# Fitting a minibinder to a Knr4/Smi1-like domain

A tryptophan sits in a loop of this target, offering a binder both a broad aromatic ring and a backbone to hydrogen-bond with. The target is a Knr4/Smi1-like domain-containing protein from Actinomycetes, and its partners here are ranked variants of an 89-residue minibinder. Every structure and change in binding is a computed prediction, unconfirmed by measurement.

Target sequence: MNEIFEDGDFYTGPPLSVDMISRAEQALGLQLPSSYVAALSEKNGGVLKRRRFPTKFATSWAVDHFEIRALLGIGGKWGIDSSSGLGSADLIAEWGYPEIGVVICDMPSGGHDAVMLDYSESGPSGEPSVAYIDEDRVPRKVAGSFEEFLSRLVPCGPPI

Starting design: GPYSFSKFDAMDKEDLLEILIPQGVSEEEAREIVSEMSLKSLQNGIRNYYELRDKLVDMGKTVDYLQEHFSMAEFLKAYLLEYGDEDDQ

In silico complex, binder last:
């Protein structure tokens, strides 16, 4: 039973191993947060059950939230270190996100906005915060850690 | 512009089905669209949809508004009719 992920294999990589984590950290040049690795321990990426993040500022999505679709895993074609066109480096290059860390979510916008682990204050070996990147490409800190970010996701509501 | 949607090139038809369903398209309608379009046409059609939607967001529309008023399913049907199946070359 997976607590945070929907059933199915969209955005899901192979079972996570220590070697996959080490290769991703080497490729990205940074240490991944233990809470992010823990979230992937039973399922290595996938569509999230809770996909809405409430904000106190307006976003391209709405006046008071943005939405995500999937949490990226580690390794394989879907993972953060992928060179398939789906990985963090590809997304940063193609969409012009700031080079502050690693893109960790698939966005239903296609790529207009992004969610990144942000190492700009911590350095590559420290604990990153989580930033939301909208059309102005100015990072906005939305959580002090990945654990906090994940805990603040809520279900999407139906349209009224 | 400087942006691209190259990630759709890494997806197969079952992956692209997962893109359509959350856009308010019934599973039956989404499967019909996917069955009627080649992989290449789907990839290109979805790319063109998001490229146009991205421009509308840049002009000040929210994604919530566009999900209600700019249907991906209707766009893809029109795309296929106008350009035909791109994989028939």
């Amino acid at each position: 039973m997976n607590e945070i992920f929907e059933d199915g294999d969209f955005y899901t990589g192979p079972p996570l191993s220590v070697d996959m984590i080490s290769r991703a950290e080497q490729a990205l040049g940074l240490q991944l947060p233990s809470s992010y690795v823990a979230a992937l321990s039973e399922k290595n990426g996938g569509v999230l059950k809770r996909r809405r993040f409430p904000t106190k500022f307006a976003t391209s999505w709405a006046v008071d939230h943005f939405e995500i679709r999937a949490l990226l895993g580690i390794g394989g074609k879907w993972g953060i270190d992928s060179s398939s066109g789906l990985g963090s480096a590809d997304l940063i290059a193609e969409w012009g996100y700031p080079e502050i860390g690693v893109v960790i979510c698939d966005m239903p916008s296609g790529g207009h906005d992004a969610v990144m682990l942000d190492y700009s204050e911590s350095g590559p070996s420290g604990e990153p915060s989580v930033a939301y990147i909208d059309e102005d490409r100015v990072p906005r800190k939305v959580a002090g850690s990945f654990e906090e970010f994940l805990s603040r996701l809520v279900p999407c509501g139906p349209p009224i | 512009g400087p942006y691209s949607f190259s990630k759709f090139d890494a997806m197969d038809k079952e992956d692209l089905l997962e893109i359509l369903i959350p856009q308010g398209v019934s599973e039956e309608e989404a499967r019909e669209i996917v069955s009627e379009m080649s992989l290449k046409s789907l990839q290109n059609g979805i790319r063109n949809y998001y490229e146009l939607r991205d421009k509308l967001v840049d002009m000040g529309k929210t994604v919530d508004y566009l999900q209600e008023h700019f249907s991906m399913a209707e766009f893809l049907k029109a795309y296929l009719l106008e350009y035909g199946d791109e994989d028939d070359q």

## Around the target's aromatic loops

M11H replaces a binder loop methionine that rests against the target's Y11 and W78. Is this design a poorer binder than the start? Yes, it is predicted to be far poorer, and no reliable bound arrangement emerges. A shorter, more polar histidine probably cannot mold itself to those rings as methionine does.

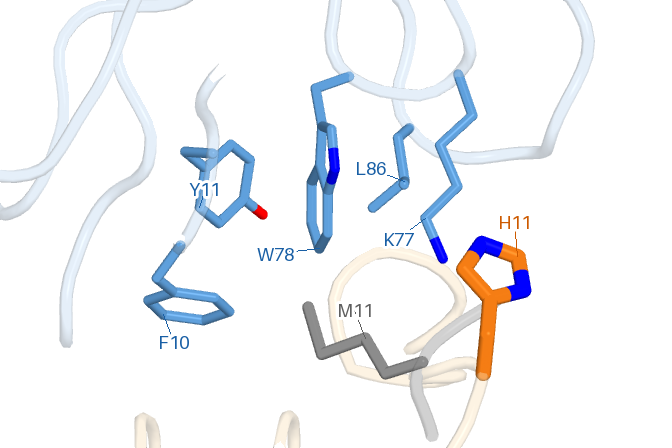
M11H is laid onto the earlier pose, with the old side chain gray, the new one orange, and target F10, Y11, K77, W78 and L86 blue. In every panel, a dashed line is a polar contact in that particular model; the discussion ignores those that don't recur across predictions.

G45A adds a methyl group in binder helix 4, where glycine has no steady contact with the target. Is it true that binding changes very little? True, according to the prediction. Alanine finds no lasting contact either, and the start remains the best design so far.

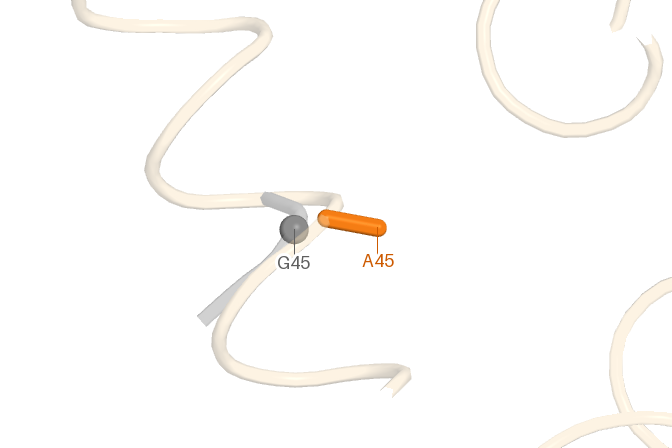
G45A is shown with no target residue close enough to draw.

K7S+Q67A shortens two binder side chains. K7 forms a salt bridge with target D106, lies against L86 and G110, and hydrogen-bonds to the G110 backbone. Binder Q67 leans on the target's loop tryptophan W61. Does the pair damage the interface? Yes, predicted binding suffers badly, and the binder cannot be placed with confidence. Losing the lysine's interactions is a plausible cause, but neither replacement is tested alone.

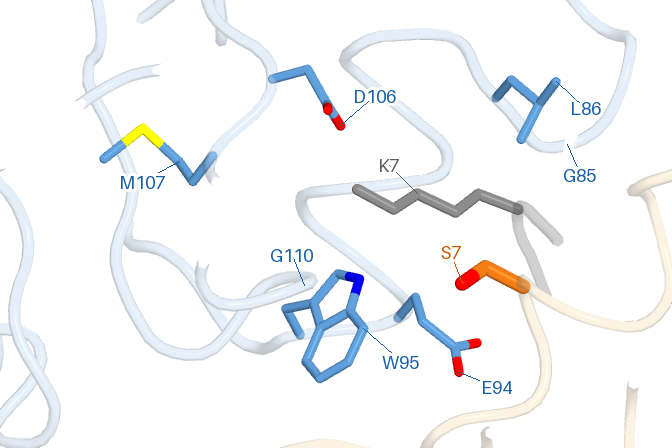
K7S is shown near target L86, W95, D106 and G110.

D15V+T62V introduces two valines. Binder D15, in helix 2, touches target F10 and W78 and forms a salt bridge with K77, while binder loop residue T62 touches target W61. Would you agree that this design beats the start? The prediction disagrees: it binds far worse, with no dependable pose. This design alone cannot tell us which valine is responsible.

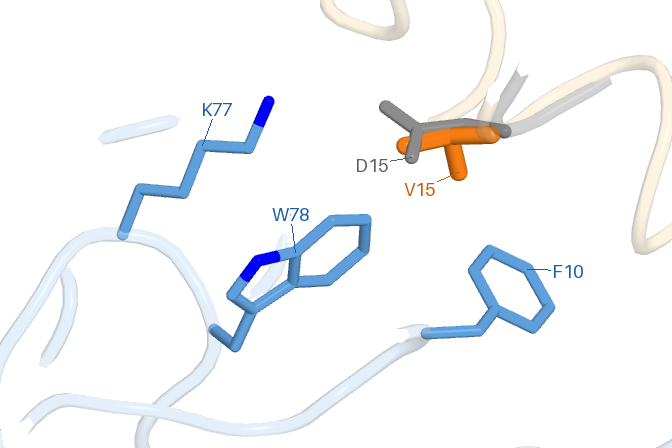
D15V is laid onto the earlier pose beside target F10, K77 and W78.

D15V alone removes the same salt bridge and leaves binder T62 in place. Is it enhancing, neutral or detrimental? It is predicted to be strongly detrimental, again without a reliable pose, so this replacement is enough to do the damage. Although valine might seem to suit the nearby rings, the position probably needs a negative charge opposite target K77. The start stays ahead.

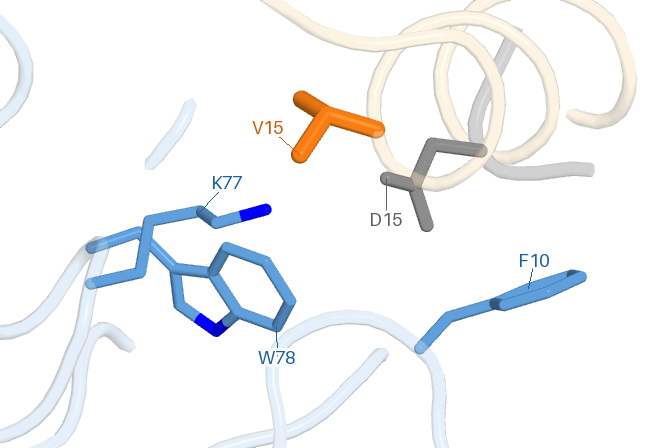
D15V is shown with target F10, K77 and W78.

## Binder helix 2 and the surrounding contacts

E18Q+Y50F removes a charge from binder E18, which touches target F10, and a hydroxyl from binder Y50, which hydrogen-bonds to the target's P108 backbone and rests on S109 and G110. Is this a poorer binder than the start? Yes, it is predicted to be poorer.

Both new residues keep their packing, and Q18 gains a hydrogen bond to target R69, but F50 cannot bond to P108. Among other shifts, binder A10 loses its backbone hydrogen bond to target K77. The losses may outweigh the gains, though the blame cannot be divided between the replacements.

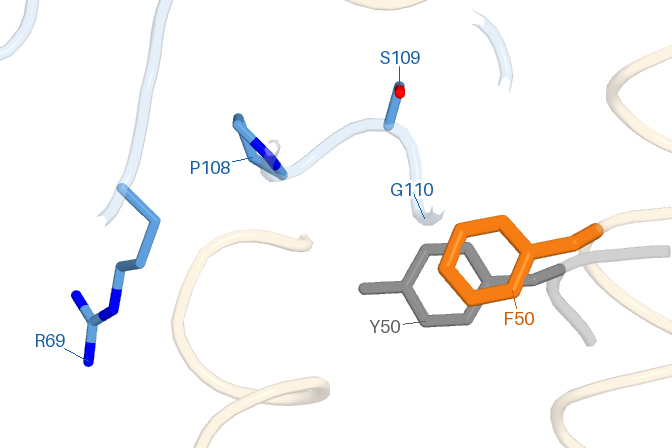
Y50F is shown with target R69, P108, S109 and G110.

L20I+K61L changes a helix 2 leucine with no steady target contact and a binder loop lysine that only grazes target S60. True or false: does binding stay much the same? False; predicted binding improves, and this becomes the best design so far. The contacts do not explain why, since neither new residue gains any and binder Y50 loses its packing against target G110.

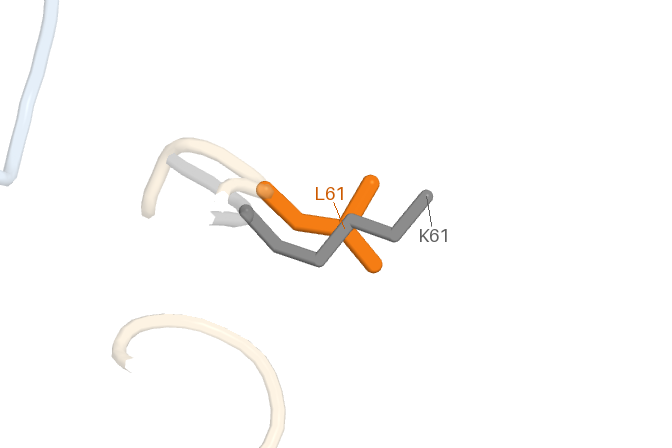
K61L is shown with no target residue near enough to draw.

On that background comes S4F+P22L. Binder S4, in the first loop, hydrogen-bonds to target E94, while binder P22, in helix 2, has no stable contact. Does this pair harm the interface? No, it is expected to benefit binding, and both replacements carry forward.

F4 bonds to E94 through its backbone, and L22 settles against target F10, V47 and R69. Binder Q23 also gains a hydrogen bond to R69, although binder Y50 loses its bond to target P108. Leucine covering a partly hydrophobic patch is an attractive explanation, but its effect is not separated from that of F4.

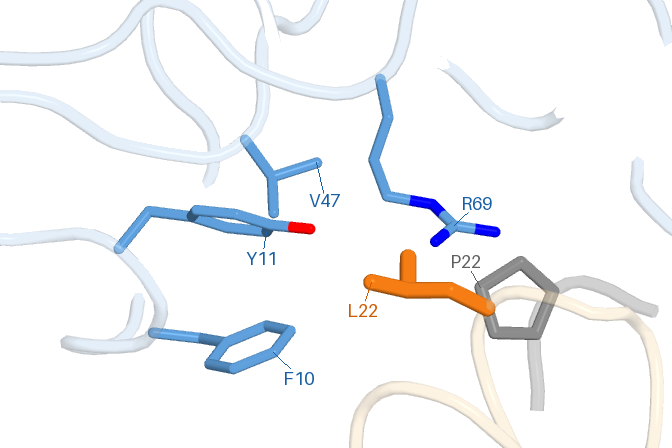
P22L is shown with target F10, Y11, V47 and R69.

## Beside target E94 and H112

S6N changes a helix 1 serine that hydrogen-bonds to target E94 through both backbone and side chain. Would you agree that it improves on the best design so far? The prediction says they are about equal, so serine stays. Asparagine keeps the backbone bond and trades the other for packing against E94, apparently an even exchange.

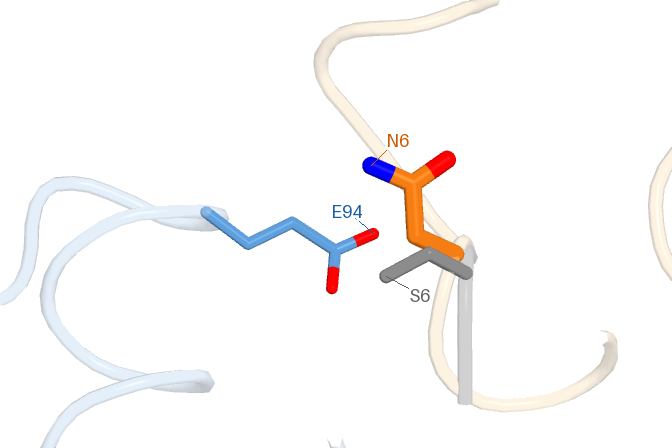
S6N is shown beside target E94.

V57Q puts a polar side chain in helix 4, where valine rests on target H112. Is the effect on affinity enhancing, neutral or detrimental? It is computed to be neutral, and valine stays. Glutamine keeps that contact and hydrogen-bonds to the backbone and side chain of target S60. Losses elsewhere, including the bond from binder A10 to target K77, may cancel the gain.

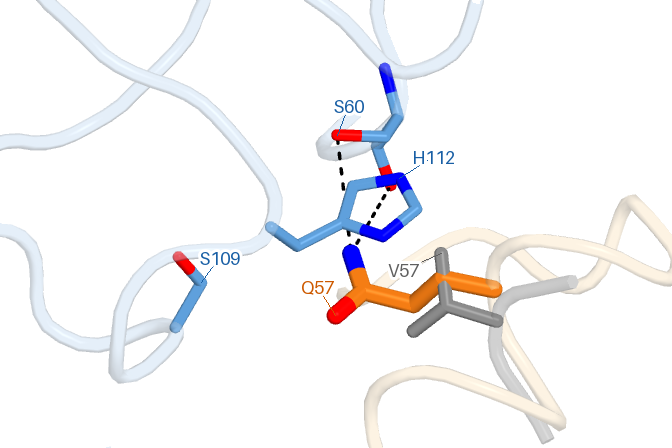
V57Q is shown with target S60, S109 and H112.

## The target's W61 loop and beyond

Y50E+D64L replaces the binder tyrosine lying on target S109 and G110, along with a helix 5 aspartate that touches target W61 and shares a backbone hydrogen bond with it. Is this a poorer binder than the best design so far? Yes, predicted binding is weaker, and the pair is dropped.

L64 preserves both W61 interactions, but E50 only brushes G110, and binder F5 loses contacts with target E94, W95 and G110. The missing tyrosine ring is a reasonable suspect, though the pairing leaves that open.

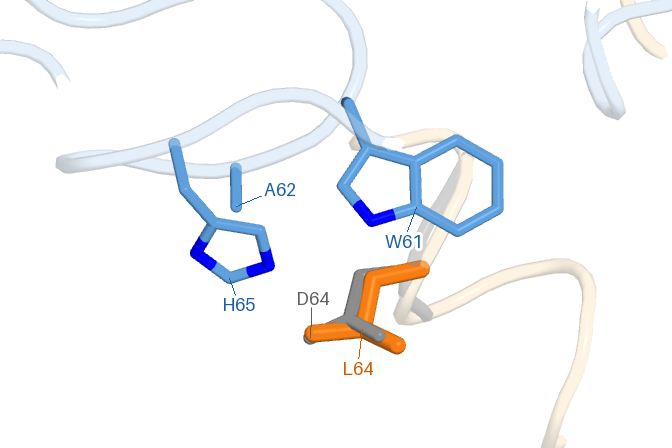
D64L is shown with target W61, A62 and H65.

V63Q lengthens a helix 5 residue that touches target W61 and makes a backbone-to-backbone hydrogen bond with target S60. Is it true that binding hardly changes? No, modelled binding improves, making this the best design so far. Glutamine keeps both interactions, packs against S60, and adds hydrogen bonds to target S60 and D113. Its longer reach probably engages surface that valine misses.

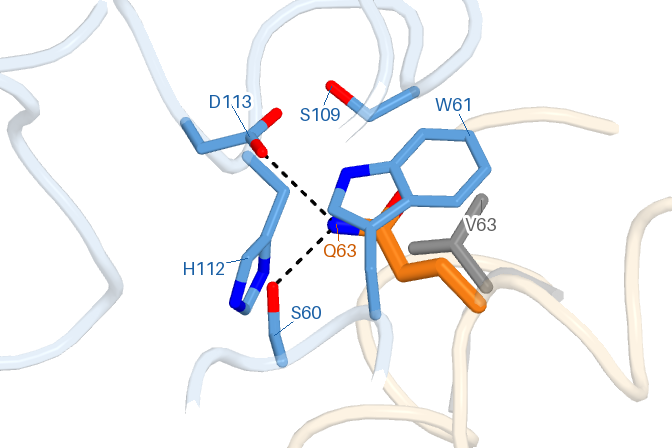
V63Q is shown with target S60, W61, S109, H112 and D113.

Y3I+Q63F replaces that glutamine, with its bonds to target S60 and D113, and a binder loop tyrosine that skims target E94 and W95. Does this damage the interface? No, binding is expected to hold, though the pair is not carried forward.

I3 only grazes E94. F63 loses the side-chain hydrogen bonds but keeps the backbone one and spreads across target S60, W61, S109 and H112. Broader packing may substitute for polar contacts, although new contacts from binder F4 and F5 could also compensate.

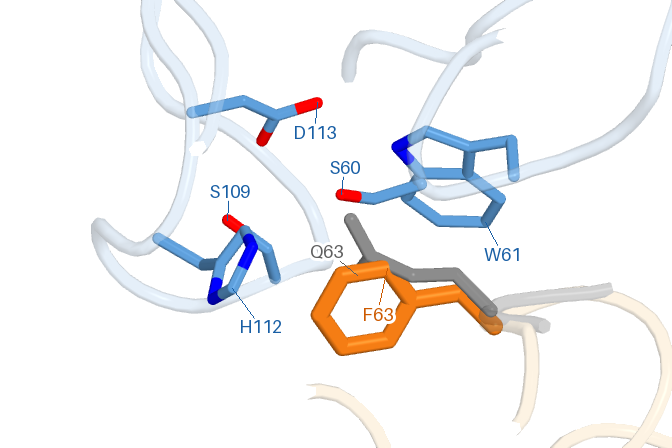
Q63F is shown with target S60, W61, S109, H112 and D113.

## The binder's first loop and helices 2 and 4

Y3Q changes only the tyrosine that skims target E94 and W95. Would you agree that this makes a better binder? The prediction puts it about level, so tyrosine stays. Glutamine makes no steady contact, which suggests that this position contributes little.

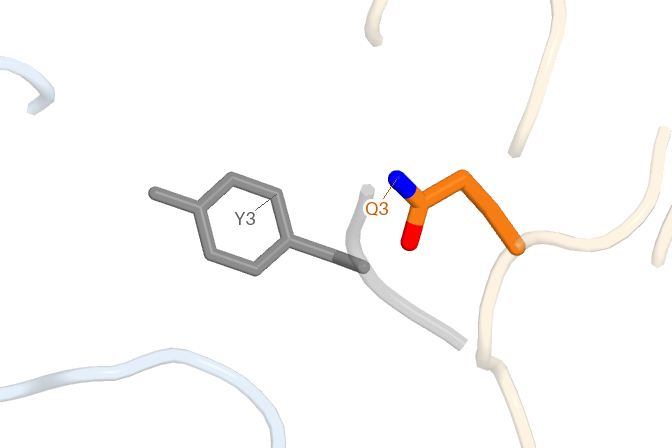
Y3Q is shown with the old binder laid onto the new pose and no target residue close enough to draw.

I19K+R53W changes binder I19, which rests on target F10, and binder R53, which lightly touches target W61, P108 and S109. Is the pair enhancing, neutral or detrimental? Its predicted effect is neutral, and it is not kept. K19 still touches F10 and adds a hydrogen bond to target Y11 and a salt bridge to target D106, while W53 lies against S109. The cost of stripping water from lysine's charge may offset the new bonds.

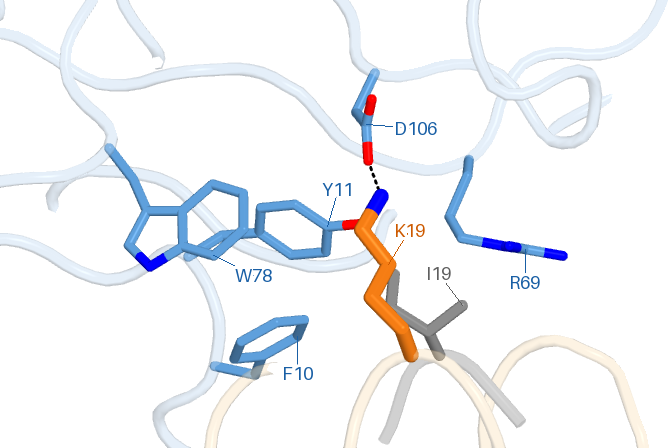
I19K is shown with target F10, Y11, R69, W78 and D106.

## What this target wants from a binder

The best design overall carries S4F+L20I+P22L+K61L+V63Q. It is predicted to bind far better than the start, with a confidently modelled interface.

Final sequence: GPYFFSKFDAMDKEDLLEIIILQGVSEEEAREIVSEMSLKSLQNGIRNYYELRDKLVDMGLTQDYLQEHFSMAEFLKAYLLEYGDEDDQ

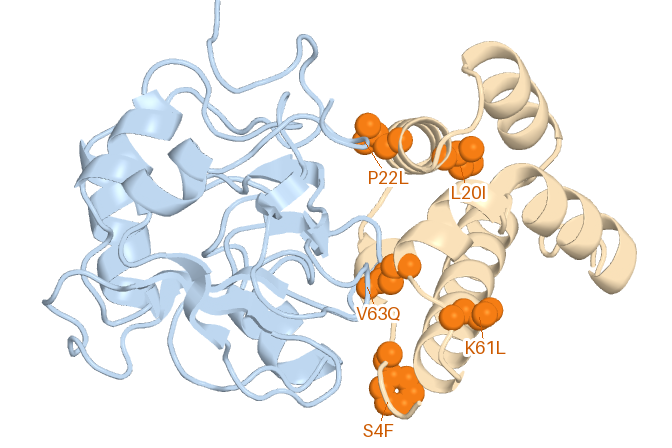
The final complex shows the target in pale blue, the binder in pale orange, and side chains that differ from the start as orange spheres.

The predictions favor matched charges, with binder K7 opposite target D106 and binder D15 opposite target K77. Around them they favor nonpolar packing: a flexible methionine at binder position 11 against target W78 and L86, and a leucine at 22, tested only alongside F4, against target F10, V47 and R69.

Further along, the favored design lays a tyrosine at binder position 50 over target S109 and G110, while binder D54 and V57 meet target H112. At binder position 63, the predictions favor more reach than valine offers. Glutamine supplies it with hydrogen bonds to target S60 and D113, and phenylalanine may do as well through packing.

They argue against histidine at binder position 11 and valine at 15 and, less directly, against shortening K7 or replacing Y50. Extra hydrogen bonds alone are no assurance of stronger predicted binding.